# Substitutions in a nanobody designed against the toxin RelE

The surface of the clostridial toxin RelE considered here comprised a β-strand near the N-terminus, the helices that follow it and part of a helix near the C-terminus. It mixed hydrophobic side chains with acidic and basic ones. The binder was a nanobody of 126 residues, a single antibody domain with the binding loops CDR1, CDR2 and CDR3.

Target sequence: MRWTVKWFPEAVDNLENLDKSERKKVLKAALKLETDPLRYGKPLGEKLGLDLVGLRKINIQRYRLIYLPKEETVFVAVVAVGKREGLRVYKTAAKRIAEYRELTNNELKKLAGLLK

Starting nanobody sequence: QVQLVESGGGLVQAGGSLRLSCAASGLTDRDYMMAWFRRAPGKEREFVAAIGPKGIITYYADSVKGRFTISRDHAKNTVSLQMNSLRPEDTAVYYCAAAEFWISRGSLRDKDFDYWGQGTRVTVSA

All structures and outcomes below were computed, and none was confirmed by experiment. Residues are numbered sequentially along each chain, without an antibody numbering scheme. Each variant was made from the running best and compared with it, beginning with the starting design.

## Variant 1: K54S

Replacing Lys54 in the binder's CDR2 with serine was predicted to be deleterious. The substitution traded a long, positively charged side chain for a short, neutral one. Neither the starting design nor the variant could be placed reliably on RelE, so no particular contact could account for the result.

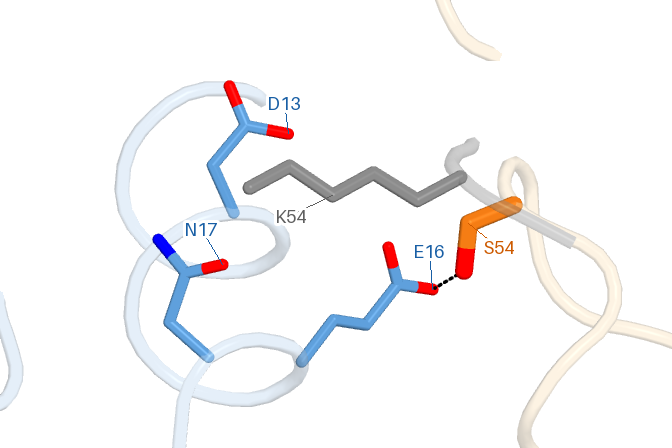
K54S is shown with the old side chain in gray, the new one in orange and target residues Asp13, Glu16 and Asn17 in blue. The close-ups each come from a single predicted structure, whose polar contacts are dashed; the text follows the consensus of the predictions, so the two can differ.

## Variant 2: K54H

Histidine at the same position also ranked worse than the start, and the binding geometry remained uncertain. Histidine is larger than serine but mostly uncharged at neutral pH. Together, the two variants suggested that lysine's charge or reach was useful here.

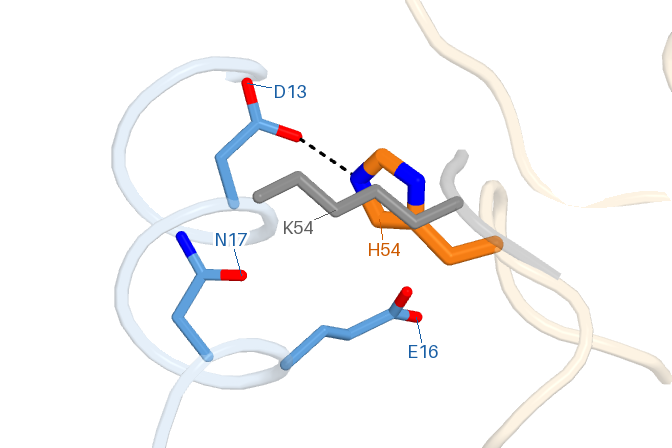
K54H is shown beside target residues Asp13, Glu16 and Asn17.

## Variant 3: R30P

Computed binding went down when Arg30 in CDR1 became proline. Proline removes the charge, restricts the backbone and lacks an amide hydrogen to donate. Any of these could have mattered, but there was no dependable model of the complex to tell them apart.

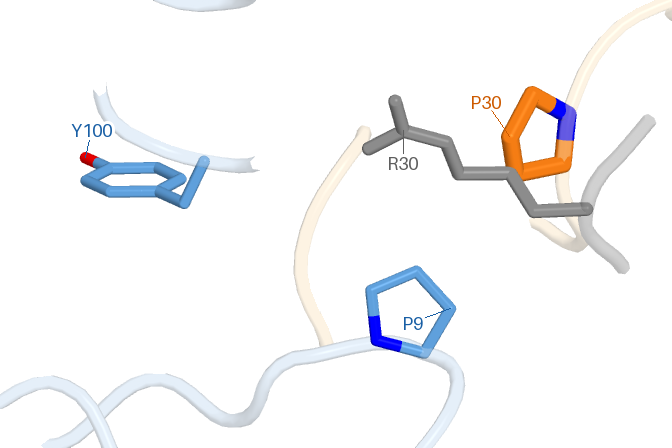
R30P is shown with target residues Pro9 and Tyr100.

## Variant 4: G52H

G52H, in CDR2, was expected to hurt. It put a bulky ring where there had been no side chain, which may have crowded the loop or its approach to the target. That remained an inference, since the nanobody's position was still unresolved.

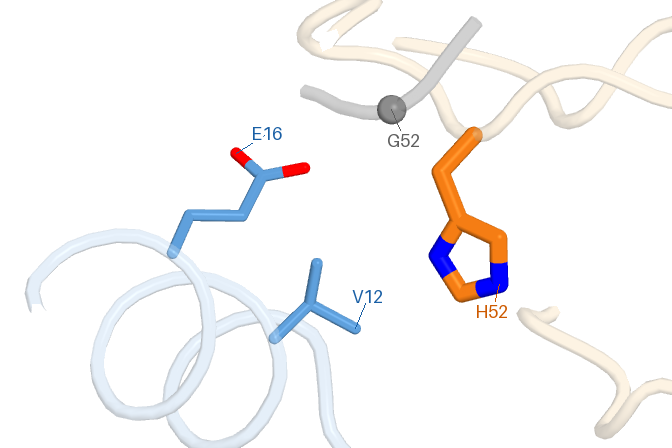
G52H is shown near target residues Val12 and Glu16.

## Variant 5: G55Y

With tyrosine in place of Gly55 in CDR2, the design ranked worse. Glycine permits backbone turns that other residues adopt poorly, so loop strain was one possible cause, although no reliable contacts were available to support it. The starting design was still the running best.

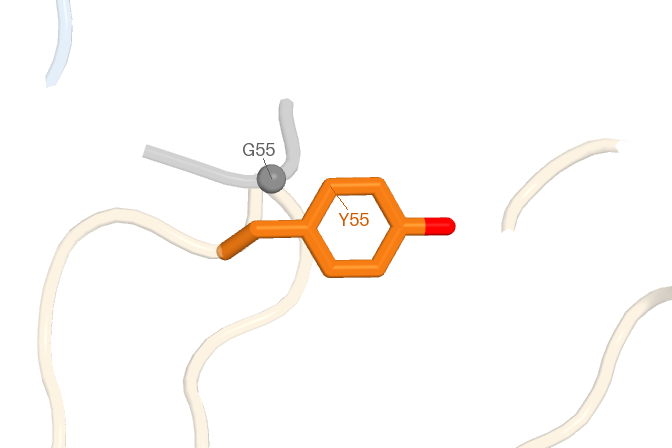
G55Y is shown with no target residue close enough to be drawn.

## Variant 6: G52S

Changing Gly52 of the binder to serine was predicted to be beneficial. The nanobody now had a well-defined position on RelE, in which Ser52 formed a hydrogen bond to target Glu16.

A hydroxyl is a good partner for a carboxylate, and serine supplies one with little added bulk. Given the result with histidine, the position seemed to suit a small hydrogen-bond donor. G52S was carried forward as the running best.

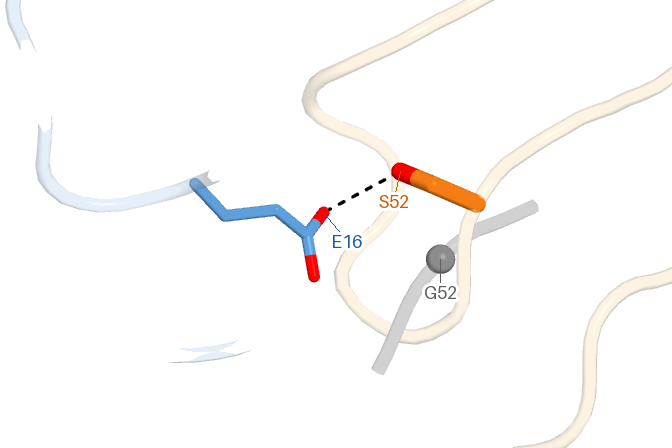
G52S is shown with target residue Glu16.

## Variant 7: I57Q

Glutamine in place of Ile57, in CDR2, lowered computed binding. In the running best, Ile57 rested against target Leu15, Arg23 and Leu27, where the leucines and the hydrocarbon stem of the arginine offered a largely nonpolar surface. The variant could no longer be placed with confidence. A polar amide was probably a poor match for that patch, and isoleucine stayed.

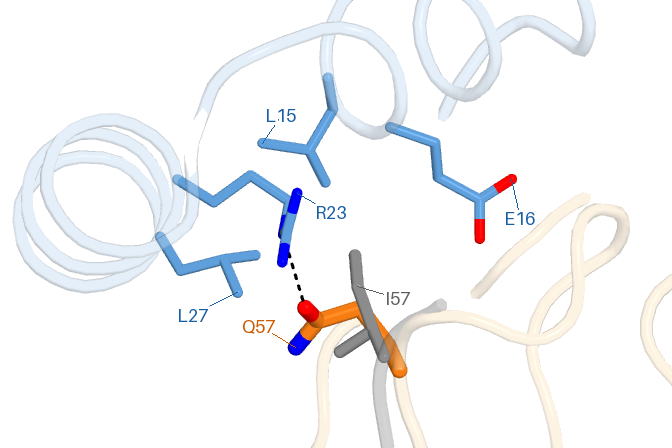
I57Q is shown among target residues Leu15, Glu16, Arg23 and Leu27.

## Variant 8: S52N

S52N ranked far worse than the running best. The binder's Ser52 had been hydrogen-bonded to target Glu16, whereas asparagine left the whole arrangement of the complex in doubt. Asparagine can also donate hydrogen bonds, so polarity alone was apparently not enough. Its larger, planar amide may not have fitted where the hydroxyl did.

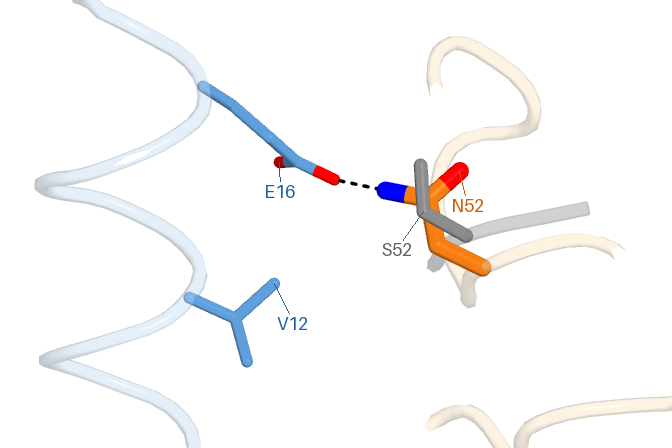
S52N is shown beside target residues Val12 and Glu16.

## Variant 9: S52K

Lysine at binder position 52 was predicted to be strongly deleterious. In principle it could have replaced serine's hydrogen bond to target Glu16 with a salt bridge, but no credible binding geometry emerged. Histidine, asparagine and lysine all pointed toward a size limit that even a complementary charge could not overcome. Ser52 was retained.

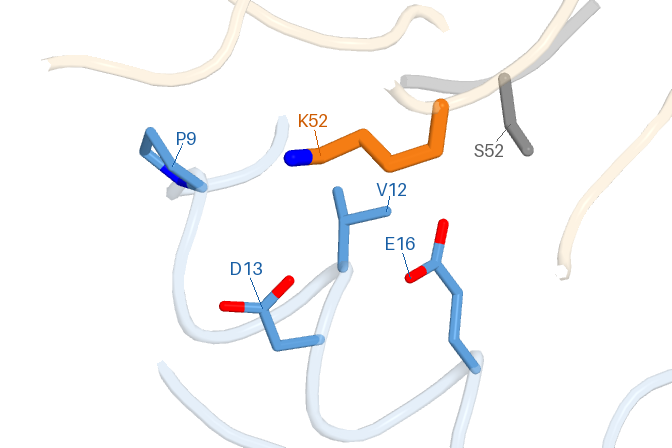
S52K is shown with target residues Pro9, Val12, Asp13 and Glu16.

## Variant 10: D112E

Computed binding went up when Asp112 in CDR3 became glutamate. The aspartate had made no consistent contact with RelE, while Glu112 lay against target Lys6 and formed a salt bridge with it. The extra methylene plausibly brought the same negative charge within reach of the lysine.

Other parts of CDR3 changed too. Binder Ser104 stopped packing against target Trp7 but settled against target Val5 and made a backbone-to-backbone hydrogen bond with it. The backbone of binder Gly106 gained a hydrogen bond to target Glu34. The benefit may therefore have been spread along the loop, and the running best became G52S/D112E.

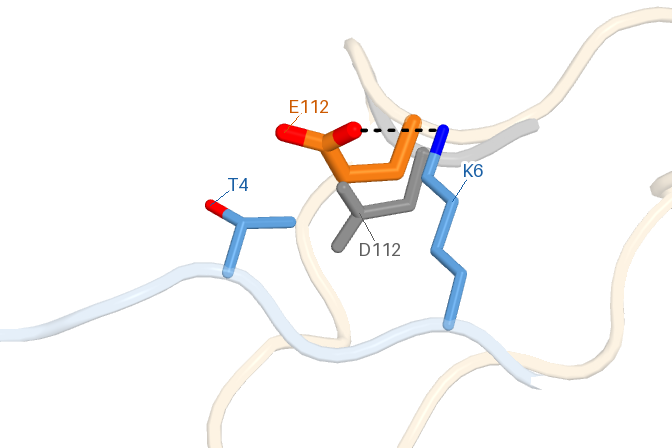
D112E is shown with target residues Thr4 and Lys6, with the old binder laid onto the new pose.

## Variant 11: I56R

The CDR2 substitution I56R was predicted to be neutral. Ile56 had touched target Glu16 and Arg23, with a hydrogen bond from its own backbone to Glu16. Arginine preserved the interactions with Glu16 and added a hydrogen bond to that residue's backbone, but lost the packing against Arg23. Gain and loss may have cancelled, and the substitution was not kept.

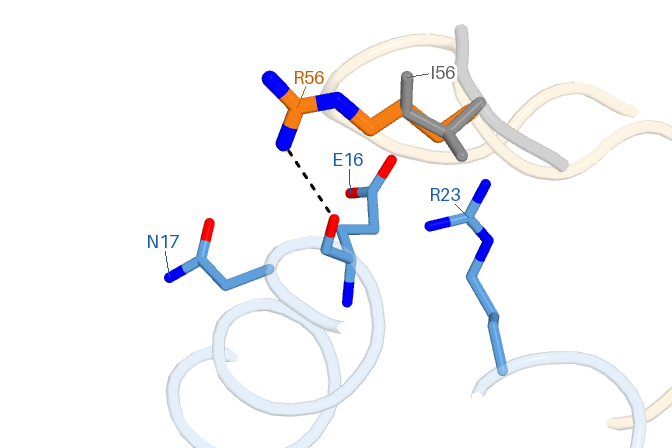
I56R is shown near target residues Glu16, Asn17 and Arg23.

## Variant 12: R109W

Exchanging Arg109 in CDR3 for tryptophan was expected to hurt. Arg109 had sat near target Arg2, a seemingly unfavorable pairing of positive charges. Tryptophan removed that pairing and found no lasting contact of its own. The contacts did not explain the decline, and Arg109 stayed.

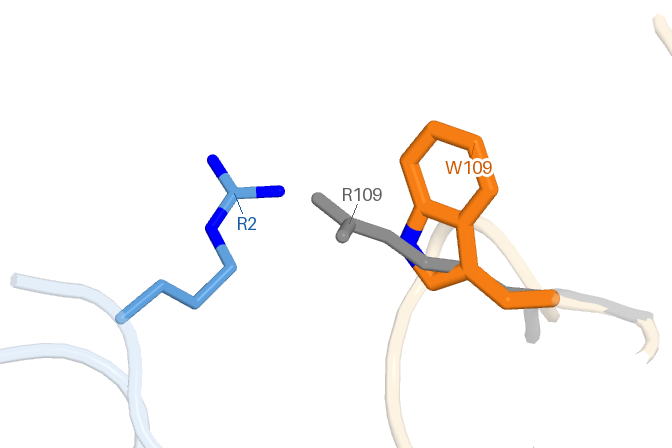
R109W is shown with target residue Arg2.

## Variant 13: W102D

Computed binding fell sharply with aspartate in place of Trp102 in CDR3. The tryptophan had nestled against target Trp7, Val12, Leu15 and Leu27, while its backbone hydrogen-bonded to the backbone of Trp7. With aspartate, the nanobody had no well-defined placement.

A short carboxylate covers little hydrophobic surface and is costly to remove from water. It was probably ill suited to this patch on both grounds, and the running best was unchanged.

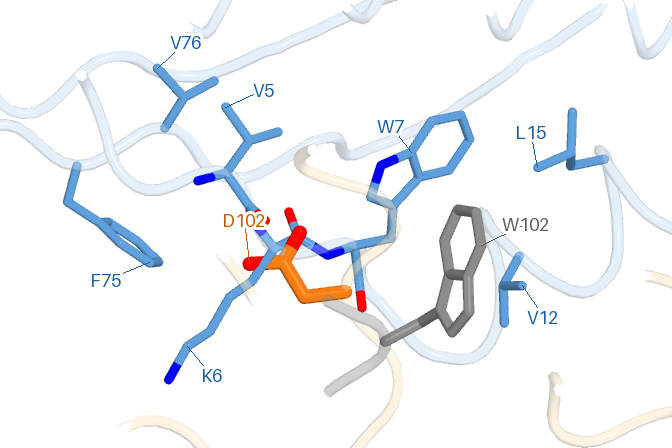
W102D is shown laid onto the earlier design's pose, with target residues including Val5, Trp7, Val12 and Leu15.

## Variant 14: K54R

K54R ranked about the same as the running best. The binder's Lys54 had formed a salt bridge with target Asp13 and a hydrogen bond to target Asn17, and had engaged target Glu16 through packing and a backbone hydrogen bond. Arginine kept all of this except the bond to Asn17.

Serine and histidine had been tried in the starting design, so the comparison was indirect, but all three results were consistent with a preference for a long, positive side chain near Asp13. Lysine remained in place.

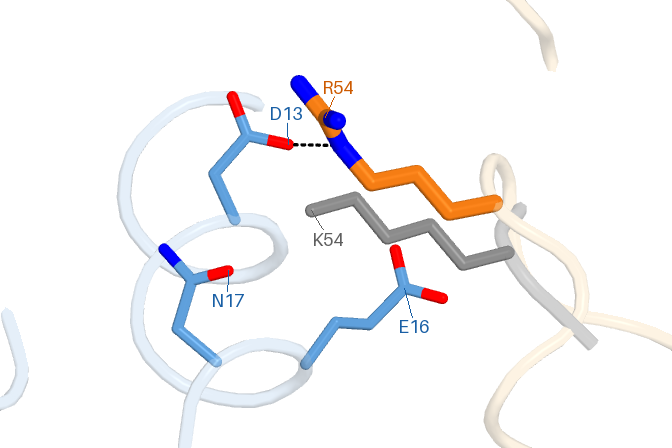
K54R is shown beside target residues Asp13, Glu16 and Asn17.

## Variant 15: W102F

Phenylalanine at binder position 102 was expected to help. Like tryptophan, it packed against target Trp7 and Val12 and held the backbone hydrogen bond with Trp7, although it no longer reached Leu15 or Leu27.

Set beside the aspartate variant, this suggested that a hydrophobic ring mattered more than the full bulk of tryptophan. The smaller ring may have fitted more easily, but the contacts alone did not show why it ranked higher. The running best became G52S/W102F/D112E.

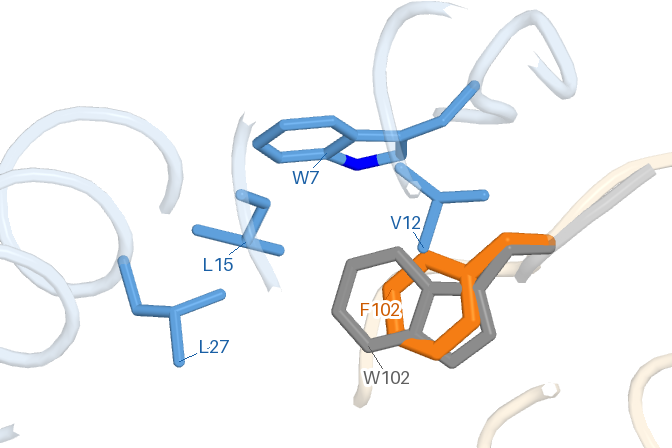
W102F is shown among target residues Trp7, Val12, Leu15 and Leu27.

## Variant 16: E100R

Reversing the charge of Glu100 in CDR3 with arginine raised computed binding. The glutamate had only grazed target Pro9. Arg100 reached the C-terminal helix, where it lay along target Glu107 and Lys110 and hydrogen-bonded to the backbone of Glu107.

Arginine combines a long stem that can pack with a tip that donates hydrogen bonds. No salt bridge to Glu107 was modelled, so reach and hydrogen bonding offered a more direct explanation than charge pairing. E100R was carried forward.

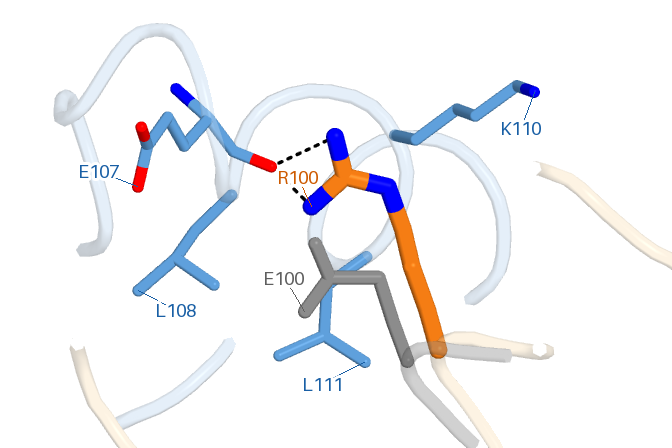
E100R is shown with target residues Glu107, Leu108, Lys110 and Leu111.

## G52S/E100R/W102F/D112E

The best design overall carried G52S/E100R/W102F/D112E. It ranked far better than the start and had a confidently predicted interface.

Its sequence: QVQLVESGGGLVQAGGSLRLSCAASGLTDRDYMMAWFRRAPGKEREFVAAISPKGIITYYADSVKGRFTISRDHAKNTVSLQMNSLRPEDTAVYYCAAARFFISRGSLRDKEFDYWGQGTRVTVSA

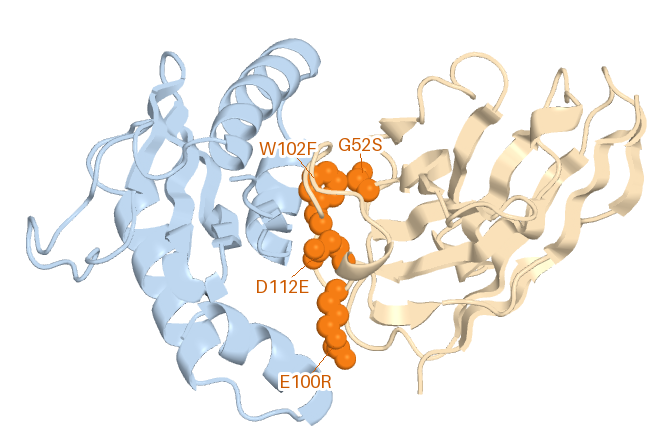
The whole final complex is shown with the target in pale blue, the binder in pale orange and the side chains that differ from the start as orange spheres.

## What the predictions favored against RelE

In the modelled complex, CDR3 held the target's N-terminal strand. The backbones of binder Phe102 and Ser104 paired with those of target Trp7 and Val5, respectively. The predictions favored an aromatic side chain at position 102, with phenylalanine ahead of tryptophan, and an acid at 112 long enough to reach target Lys6. Arginine was favored at 100, where it met the C-terminal helix. Binder Phe101 and Asp114 also reached that helix, at Leu111 and Lys110 respectively, although neither was varied.

CDR2 gathered around target Glu16. Here the predictions favored a small hydroxyl at binder position 52, a long positive side chain at 54 facing target Asp13, and a hydrophobic one at 57 against target Leu15 and Arg23. Position 56 accepted either isoleucine or arginine.

The changes most strongly disfavored were asparagine or lysine in place of Ser52 and aspartate at 102, with a smaller penalty for a polar amide at 57. For less clear reasons, the predictions also argued against proline at 30, tyrosine at 55 and tryptophan at 109. Overall, they favored a binder that kept nonpolar side chains on RelE's hydrophobic patch and met the surrounding polar groups with side chains of matching length.